# A helical minibinder against ribosomal protein L27

The target is ribosomal protein L27 from Monodopsidaceae, a component of the large ribosomal subunit; the sequence used here may cover only one domain of it.

Target sequence: MGIIKPGKVVVVLAGRYAGKKAVVVKALDEGSVDKRFPHAIVCGIDVAPRKVTRSMNKKTIKRKSKVKPFVKAINYTHILPTRYVVDIDLKKAEEPTDDRKALKRAIRKTLEERYLDQASIAAKSERKSQGTAYFYKKLRF

The site is largely greasy. Val11, Ile79, Leu80 and Pro81 lie in strands, and loops add Ile3, Ile4, Leu13, Tyr76, Leu139 and Phe141. Arg83 and Tyr84 bring charge and polarity to one side, and Thr77 offers its backbone.

The binder is a 65-residue minibinder that meets this site with two helices and a short C-terminal tail.

Starting sequence: SLLERIKRRGYRIMRRVFEKSLKRELKRFKRDKKKGKYKGMSVKDFLRYKERKFEEMMEDILRED

Backbone model:
């Protein structure tokens, strides 16, 4: 299945993180030894960063750009793929780890750095720039 | 196709979430309207607006590029 692939933005449909946006890190179409059903490892945003402006001081920017991430294996039936893609390096979440808190802290740093870098980057790739902005924006209807 | 089945299932789940949220928002709207807010906007107008916003969001998510 090519629609669920690394870099794809998805919406979580069930569980604690229902309604949250995430990025596919690893797609396991045939499952794994531990999970014998199609699933994906995703990195998502539980609490989105707030808007930052160029007029803010650095302390304010750091406070408002905080991101609360999550890393989770999610059954394909519980994700909704979107048309959006991102180019964020989240490969560290592909592998199992003994220290989940350290992984979460590292992912948080990566996401916070990318969020701030987004504000300074001209639209280098219009598609990926739109996907990154979409990913960080809380889902509302 | 498999893609279309995933999209239809996702749409159904998202609609269920939307309808639960809408019940609370409708109560709030009716209370505020009783206080004199939203003159000229009926309950029907409110529901039509919310339905349009939901459909716009789902179309954006499910559209193929």
């Amino acid at each position: 299945m090519g629609i669920i692939k690394p870099g794809k933005v998805v919406v979580v449909l069930a569980g604690r993180y229902a309604g949250k946006k995430a990025v596919v890190v690893k797609a396991l179409d045939e499952g794994s030894v531990d999970k014998r059903f199609p699933h994906a490892i995703v990195c998502g945003i539980d609490v989105a960063p707030r808007k930052v402006t160029r007029s803010m001081n650095k302390k304010t920017i750091k406070r408002k750009s905080k991101v609360k991430p999550f890393v989770k294996a999610i059954n394909y039936t519980h994700i909704l793929p979107t048309r959006y893609v991102v180019d964020i390096d989240l490969k560290k979440a592909e592998e199992p780890t003994d220290d989940r808190k350290a992984l979460k802290r590292a992912i948080r740093k990566t996401l916070e750095e990318r969020y701030l870098d987004q504000a300074s980057i001209a639209a280098k790739s219009e598609r990926k720039s739109q996907g990154t902005a979409y990913f960080y924006k809380k889902l509302r209807f | 196709s498999l893609l279309e089945r995933i999209k239809r299932r996702g749409y159904r789940i998202m609609r269920r979430v939307f309808e639960k949220s809408l019940k609370r928002e409708l109560k709030r709207f009716k209370r505020d309207k009783k206080k004199g807010k939203y003159k000229g906007m009926s309950v029907k107008d409110f529901l039509r607006y919310k339905e349009r916003k939901f459909e716009e969001m789902m179309e954006d998510i499910l559209r193929e590029d």

No laboratory measurement stands behind what follows: the structures are modelled, and each effect is called from a prediction model's own judgement of the interface.

In the starting model, helix 1 lays Leu2, Leu3, Ile6, Ile13, Met14 and Phe18 along the greasy surface, while Arg9 bonds to the backbone of target Thr77. Helix 2 sets Phe54 and Met57 against target Phe141, and Asp60 pairs with target Arg83. Each step below changes the template, meaning the best design so far.

## The end of helix 2, the tail and the face of helix 1

The first step is Asp60Met + Ile61Tyr, near the end of helix 2. Asp60 forms a salt bridge and a backbone hydrogen bond with target Arg83, and also touches Tyr84. Ile61 packs against Leu80 and Thr82 and shares a backbone hydrogen bond with Arg83. In short, Asp60Met + Ile61Tyr is predicted to bind much worse, and the template stays as it is. The model no longer places the binder with confidence, so new contacts cannot be read. Loss of the negative charge facing Arg83 may contribute, but the two mutations are not separated.

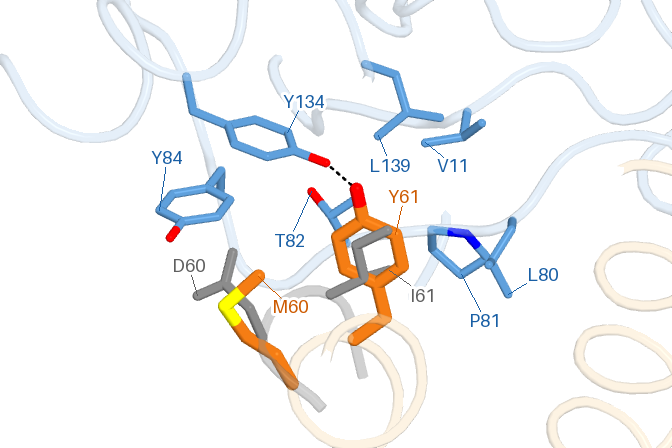
Close-up of Asp60Met + Ile61Tyr, old side chains gray and new ones orange, with target residues Val11, Leu80, Pro81, Thr82, Tyr84, Tyr134 and Leu139 in blue. Only one of the repeated predictions is pictured each time, with dashes for its possible hydrogen bonds; a bond that most other predictions lack is treated as absent in the text.

The next step is Leu62Met, one residue along, where the leucine packs on target Leu80. Introduced into this binder, Leu62Met has no predicted effect on binding, and the template is kept. Met62 makes only a marginal contact with Leu80. Both side chains are hydrophobic and of similar size, which probably explains the small difference.

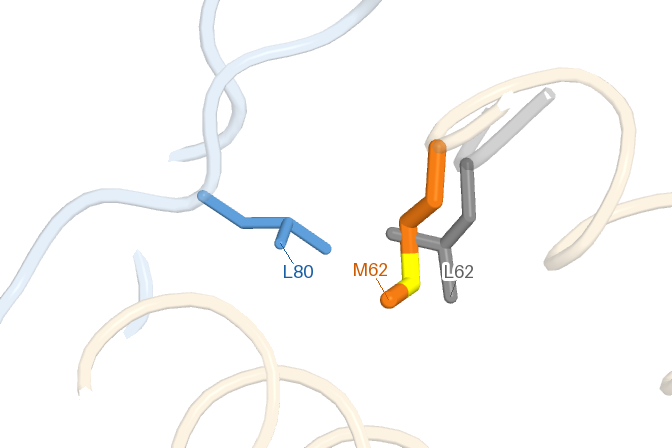
Close-up of Leu62Met with target residue Leu80.

Met14Thr + Asp65Glu pairs the middle of helix 1 with the C-terminal tail. Met14 packs on target Leu13 and Phe141; Asp65 forms salt bridges with target Arg83 and Arg127. Met14Thr + Asp65Glu seems to hurt binding badly, by the model's estimate, and is dropped. Again there is no trustworthy placement to inspect. Threonine is shorter and more polar than methionine, a plausible handicap against Leu13 and Phe141, whereas glutamate keeps the charge of aspartate. The pair still cannot be divided.

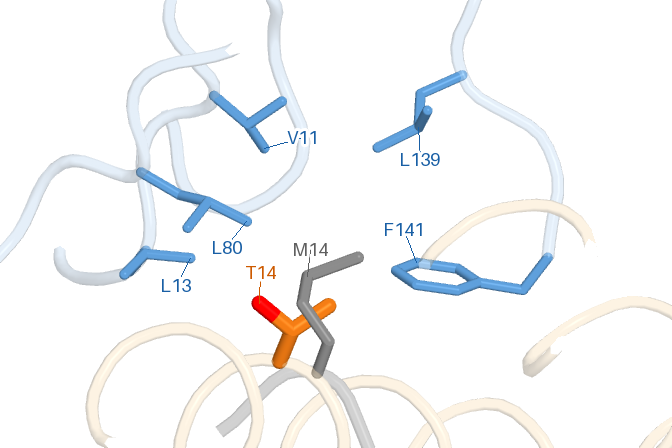
Close-up of Met14Thr with target residues Val11, Leu13, Leu80, Leu139 and Phe141.

Leu2Met lies at the start of helix 1, where Leu2 rests on target Met1. In short, Leu2Met likely makes no change to predicted binding, so the template remains the starting design. Met2 holds no steady contact with the target, which suggests that the original touch on Met1 contributes little.

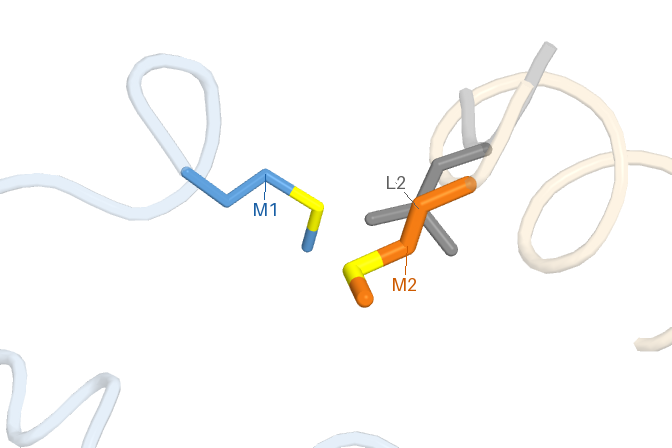
Close-up of Leu2Met with target residue Met1.

## The strand residues Val11, Leu80 and Pro81

Glu56Arg + Ile61Met returns to helix 2. Glu56 has no steady target contact, while Ile61 packs on Leu80 and Thr82 and keeps its backbone bond to Arg83. Introduced into this binder, Glu56Arg + Ile61Met improves predicted binding, and both mutations enter the template. Met61 retains the old contacts and adds target Val11, probably because its side chain is longer and more flexible. Arg56 still touches nothing steadily, and binder Lys53 now packs on Phe141. The pair is untested as singles, so the credit stays shared.

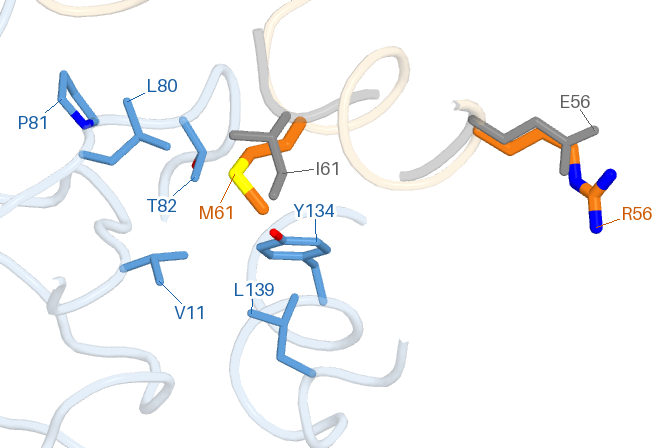
Close-up of Ile61Met + Glu56Arg with target residues Val11, Leu80, Pro81, Thr82, Tyr134 and Leu139.

Ile6Met follows on helix 1, where the isoleucine packs on target Pro81. Ile6Met seems to help binding in the model, and it joins the template. Met6 still covers Pro81 and now also reaches target Ile4, Tyr76 and Ile79. A longer hydrophobic side chain likely suits this broad greasy patch. The packing of Lys53 on Phe141 disappears, evidently without cancelling the gain.

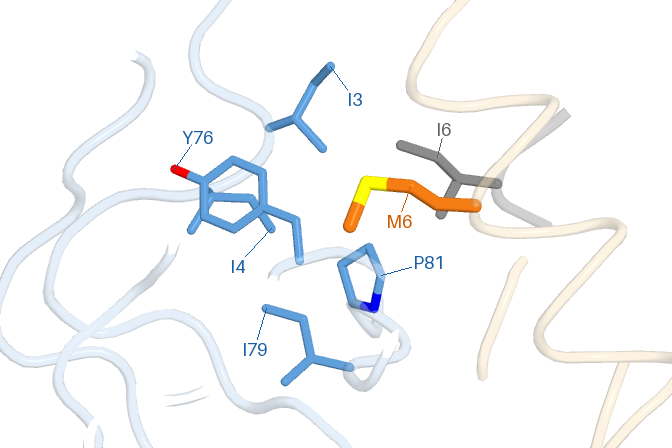
Close-up of Ile6Met with target residues Ile3, Ile4, Tyr76, Ile79 and Pro81.

## Helix 2 beside Phe141

Lys53Arg alters a helix 2 residue that, in the current template, has no steady target contact. In short, Lys53Arg likely leaves predicted binding unchanged, and lysine stays. Arg53 does pack on target Phe141 and bonds to its backbone, yet these added contacts bring no predicted gain. The contacts alone don't say why.

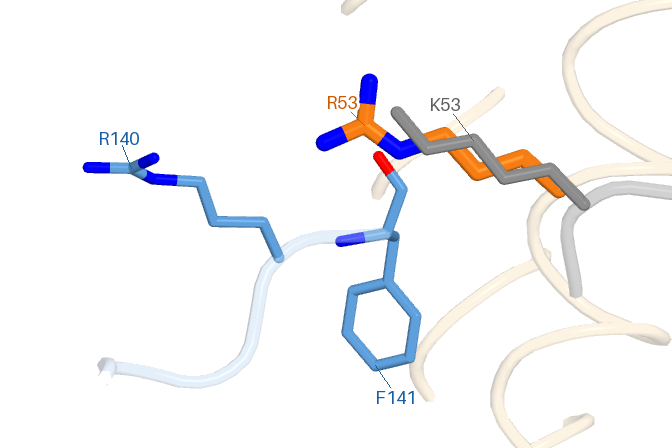
Close-up of Lys53Arg with target residues Arg140 and Phe141.

Leu62Met is tried again, now beside Met61 and Met6. Leu62 packs on target Leu80 as before. Introduced into this binder, Leu62Met once more has no predicted effect on binding, and leucine is kept. Met62 packs on Leu80 just as leucine does, so one hydrophobic side chain appears to stand in for the other.

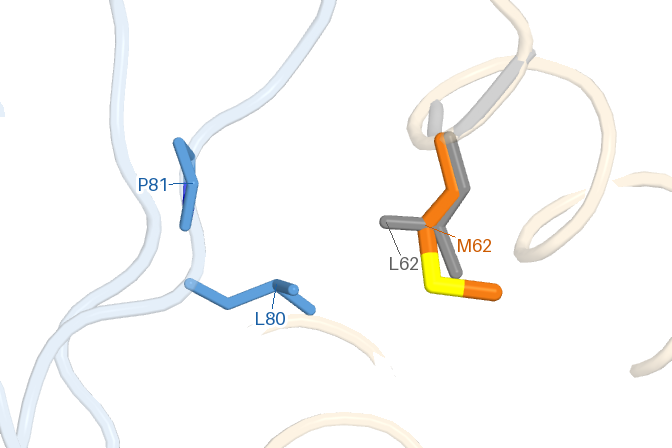
Close-up of Leu62Met with target residues Leu80 and Pro81.

Ser21Gly + Phe54Gly touches both helices. Ser21 has no steady target contact; Phe54 packs on target Phe141. Ser21Gly + Phe54Gly seems to hurt predicted binding severely, and neither mutation is kept. Gly54 has only a trace of contact with Phe141, as expected when an aromatic side chain is removed. Binder Val17 also leaves Phe141, and Asp65 loses its salt bridge with Arg127, while Met57 gains packing on Arg140. Lost aromatic bulk is the likelier cause, though Ser21Gly was not tested apart.

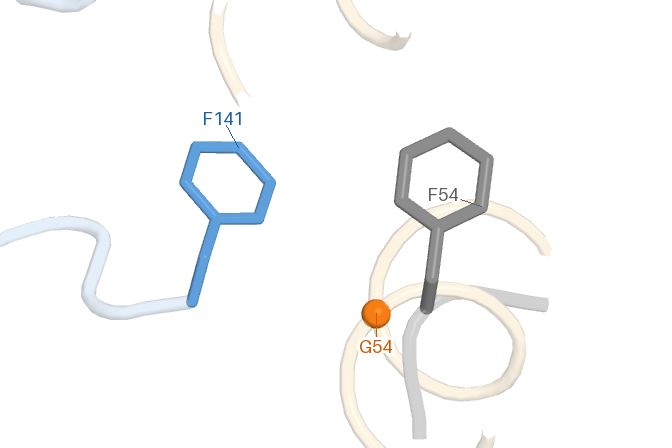
Close-up of Phe54Gly with target residue Phe141.

## The pocket around Val11, Leu13 and Leu80

Met14Gln + Met61Val changes two hydrophobic positions, one per helix. Met14 packs on target Leu13 and Phe141; Met61 covers Val11, Leu80 and Thr82. In short, Met14Gln + Met61Val is predicted to bind much worse, and the template is unchanged. Gln14 keeps both of its neighbours. Val61 keeps Thr82 and the backbone bond to Arg83 and gains Tyr134, but loses Val11 and Leu80, perhaps because valine is shorter. Lys53 again packs on Phe141. How the loss divides between the two mutations is unknown.

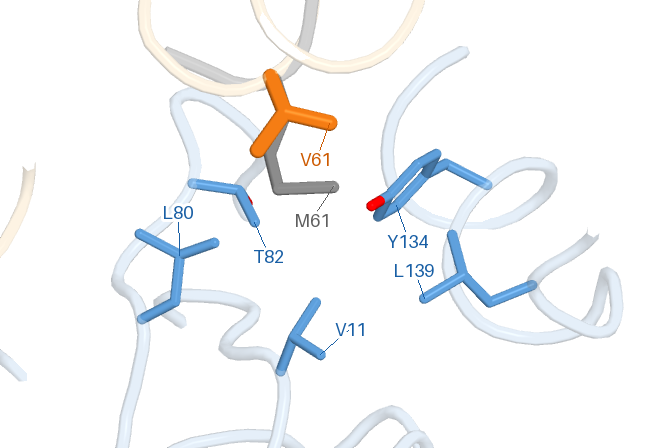
Close-up of Met61Val with target residues Val11, Leu80, Thr82, Tyr134 and Leu139.

Met6Leu + Gly10Leu changes neighbouring turns of helix 1. Met6 packs on target Ile4, Tyr76, Ile79 and Pro81, while Gly10 only grazes Leu13 and Leu80. Introduced into this binder, Met6Leu + Gly10Leu strongly impairs predicted binding, and both are dropped. Leu10 packs on Val11, Leu13 and Leu80, but Leu6 now meets only Leu13. Leu3 and Arg9 lose their contacts with Ile3 and Thr77, while Ile13 gains Ala18 and Met61 gains Leu139. The added bulk at position 10 may push the helix out of its former fit.

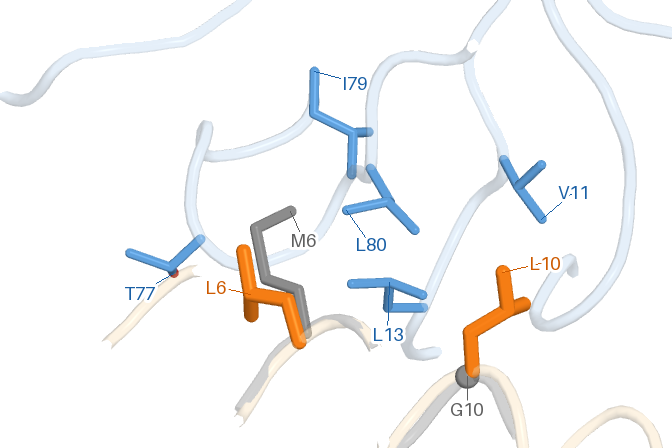
Close-up of Met6Leu + Gly10Leu, the old binder laid onto the new pose, with target residues Val11, Leu13, Thr77, Ile79 and Leu80.

## Arg83, Tyr84 and the ends of the site

Asp60Ser + Leu62Val returns to the end of helix 2. Asp60 bridges to target Arg83 and bonds to Tyr84; Leu62 packs on Leu80. Asp60Ser + Leu62Val seems to hurt binding, again as a prediction, so the template stands. Ser60 keeps only the backbone bond to Arg83, and Val62 still packs on Leu80. Lys53 gains packing on Phe141 and a bond to its backbone. Losing the charge pair is the more likely cost, but the mutations came together.

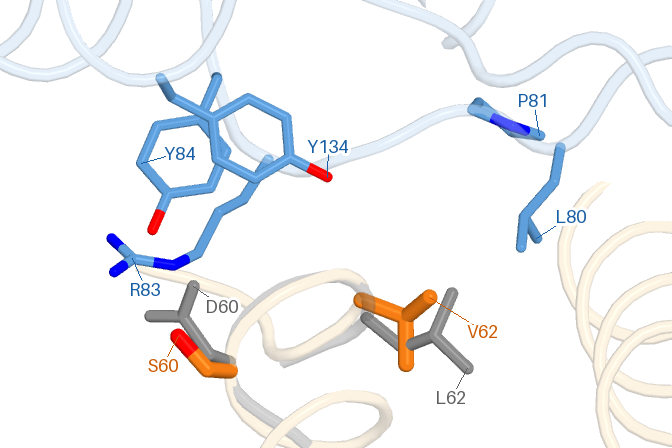
Close-up of Asp60Ser + Leu62Val with target residues Leu80, Pro81, Arg83, Tyr84 and Tyr134.

Asp60Tyr tests position 60 alone, with the same salt bridge to Arg83 and contacts with Tyr84 at stake. In short, Asp60Tyr likely gives worse predicted binding, and aspartate stays. Tyr60 only brushes Arg83. Nearby, Met57 loses Leu139, and Met61 loses Val11 and Leu80. Tyrosine is bulky and carries no negative charge to answer the arginine, which probably accounts for much of the drop.

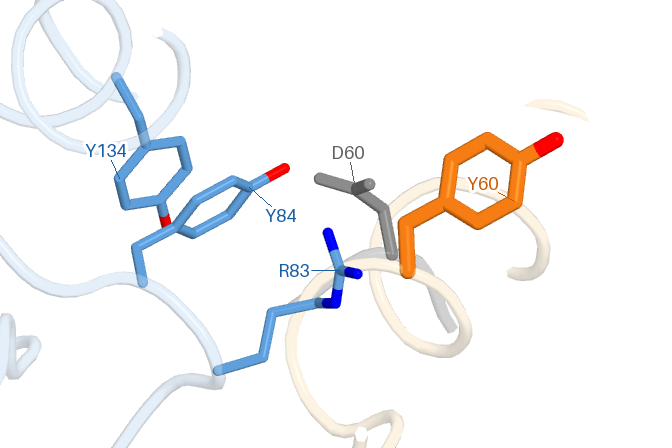
Close-up of Asp60Tyr with target residues Arg83, Tyr84 and Tyr134.

Gly10Ala + Phe18Trp modifies helix 1. Gly10 lightly touches target Leu13 and Leu80; Phe18 packs on Phe141. Introduced into this binder, Gly10Ala + Phe18Trp greatly impairs predicted binding, and neither is carried forward. Ala10 packs on Leu13 and Leu80, and Trp18 still packs on Phe141. Met6, however, loses Ile4, Tyr76 and Ile79, while Met61 gains Leu139 and Arg63 gains a backbone bond to Arg83. The extra bulk may disturb the packing of Met6, but which mutation is responsible remains open.

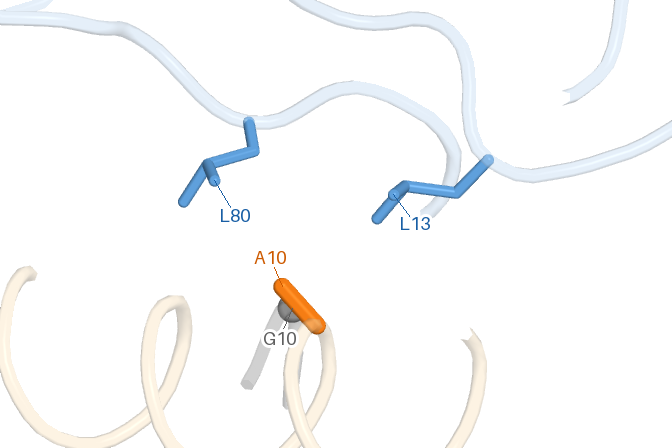
Close-up of Gly10Ala with target residues Leu13 and Leu80.

Arg9Thr + Asp60Tyr joins the two polar anchors. Arg9 packs on target Thr77 and bonds to its backbone; Asp60 holds Arg83 and Tyr84. Arg9Thr + Asp60Tyr seems to hurt predicted binding heavily, and the template is retained. Thr9 hardly reaches Thr77. Tyr60 now bonds to Arg83 and packs on it and on Tyr84, but without a salt bridge. Lys53 gains Phe141, while Met57 loses Leu139 and Met61 loses Val11. The drop exceeds that for Asp60Tyr alone, which hints that Arg9 matters too.

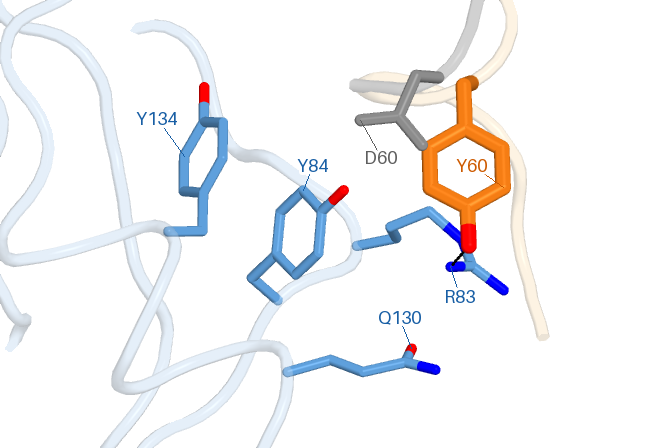
Close-up of Asp60Tyr with target residues Arg83, Tyr84, Gln130 and Tyr134.

## Phe141 and the greasy patches on either side

Lys50Gln sits on helix 2, where Lys50 bonds to the backbone of target Phe141. In short, Lys50Gln likely makes no change to predicted binding, and lysine is kept. Gln50 scarcely meets Phe141, so the lost hydrogen bond seems dispensable in this template.

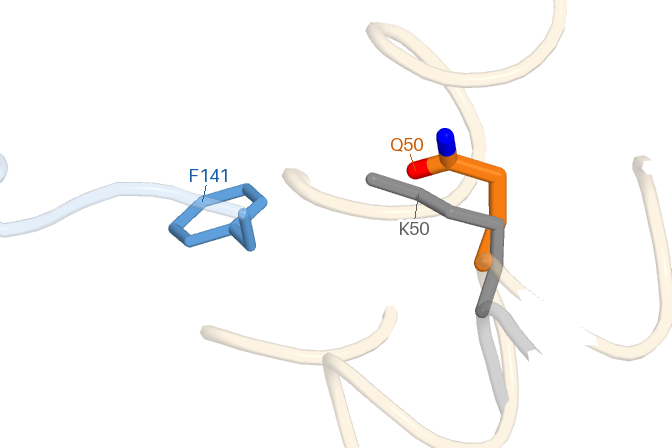
Close-up of Lys50Gln with target residue Phe141.

Met6Lys places a charge on helix 1 where Met6 packs on target Ile4, Tyr76, Ile79 and Pro81. Introduced into this binder, Met6Lys impairs predicted binding, and methionine stays. Lys6 bonds to the backbone of Tyr76 and Ile79 and still packs on Pro81, while Met14 gains Val11. Those bonds apparently don't repay the cost of putting a charged side chain on a greasy patch.

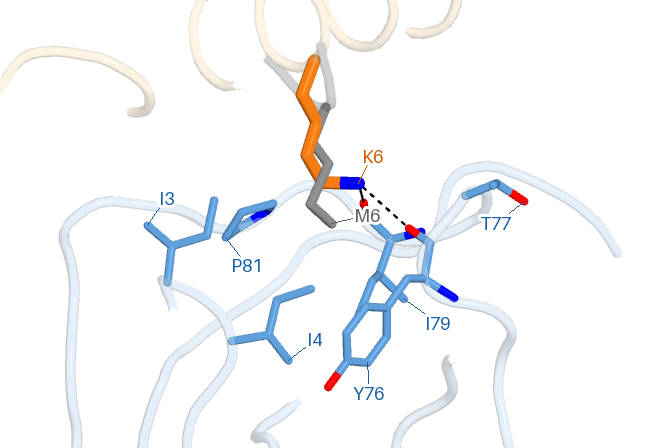
Close-up of Met6Lys with target residues Ile3, Ile4, Tyr76, Thr77, Ile79 and Pro81.

Lys50Arg + Met61Phe combines two helix 2 positions. Lys50 bonds to the backbone of Phe141; Met61 packs on Val11, Leu80 and Thr82. Lys50Arg + Met61Phe seems to hurt binding badly in the prediction, and the template holds. The binder has no reliable placement here, so the contacts cannot explain the result. Rigid aromatic bulk in place of flexible methionine is one possible cause, not an isolated one.

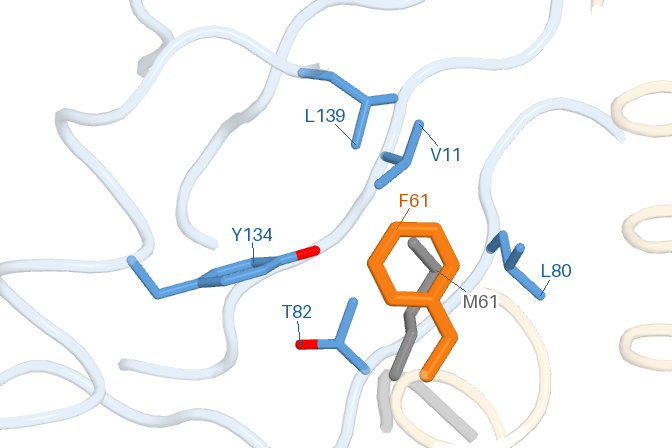
Close-up of Met61Phe with target residues Val11, Leu80, Thr82, Tyr134 and Leu139.

Val17Met + Lys53Arg faces Phe141 from both helices. Val17 packs on Phe141, while Lys53 has no steady contact. In short, Val17Met + Lys53Arg likely gives better predicted binding, and both mutations enter the template. Met17 still packs on Phe141, Arg53 bonds to its backbone, and Met14 gains Val11. Met6 loses Ile79, Arg9 loses its packing on Thr77, and Asp65 loses Arg127. Since Lys53Arg alone made no difference in this same template, the longer hydrophobic Met17, or its combination with Arg53, probably matters.

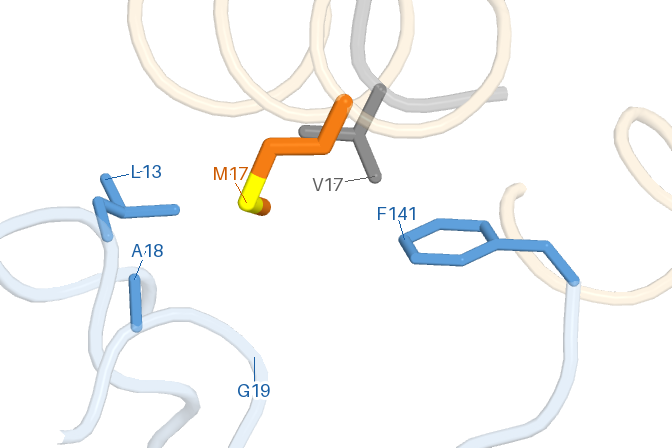
Close-up of Val17Met with target residues Leu13, Ala18, Gly19 and Phe141.

## The whole interface

The template after this step is the best design overall, and its predicted binding is far better than that of the start. It carries Ile6Met, Val17Met, Lys53Arg, Glu56Arg and Ile61Met, and its interface is modelled with confidence.

Final sequence: SLLERMKRRGYRIMRRMFEKSLKRELKRFKRDKKKGKYKGMSVKDFLRYKERRFERMMEDMLRED

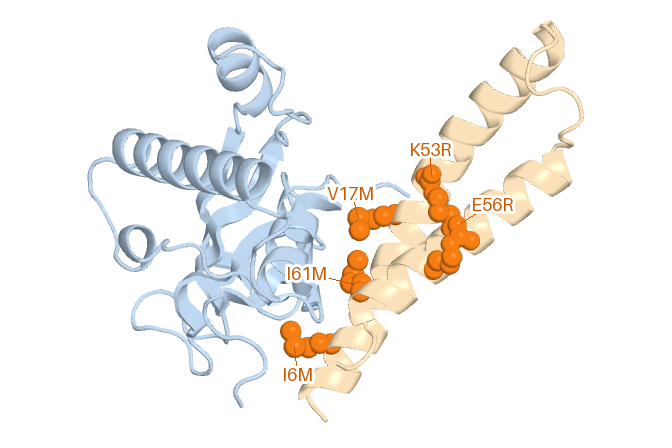
The whole final complex, target pale blue and binder pale orange, with the side chains that differ from the start shown as orange spheres.

## What this target wants from a binder

The predictions favor long, flexible hydrophobic side chains over the greasy strands and loops. Methionine at position 6 is the clearest case: it gains as a single mutation, while lysine there loses. Methionine at 61 arrives in a favorable pair, and tyrosine, valine and phenylalanine there all appear in unfavorable ones. Position 62 accepts leucine or methionine equally.

Around target Phe141, the predictions favor keeping Met14, Phe18 and Phe54, with methionine at 17; each of these rests on paired mutations. Lys50 can lose its hydrogen bond without predicted harm, and Arg53 brings no gain alone.

Opposite target Arg83, position 60 needs a negative charge: no replacement tried does well, including tyrosine by itself. Arg9 appears to be a useful second anchor at Thr77, though less firmly shown. The choices to avoid are charge on the patch around Ile4 and Pro81, loss of the acid at 60 and, more tentatively, added bulk at Gly10.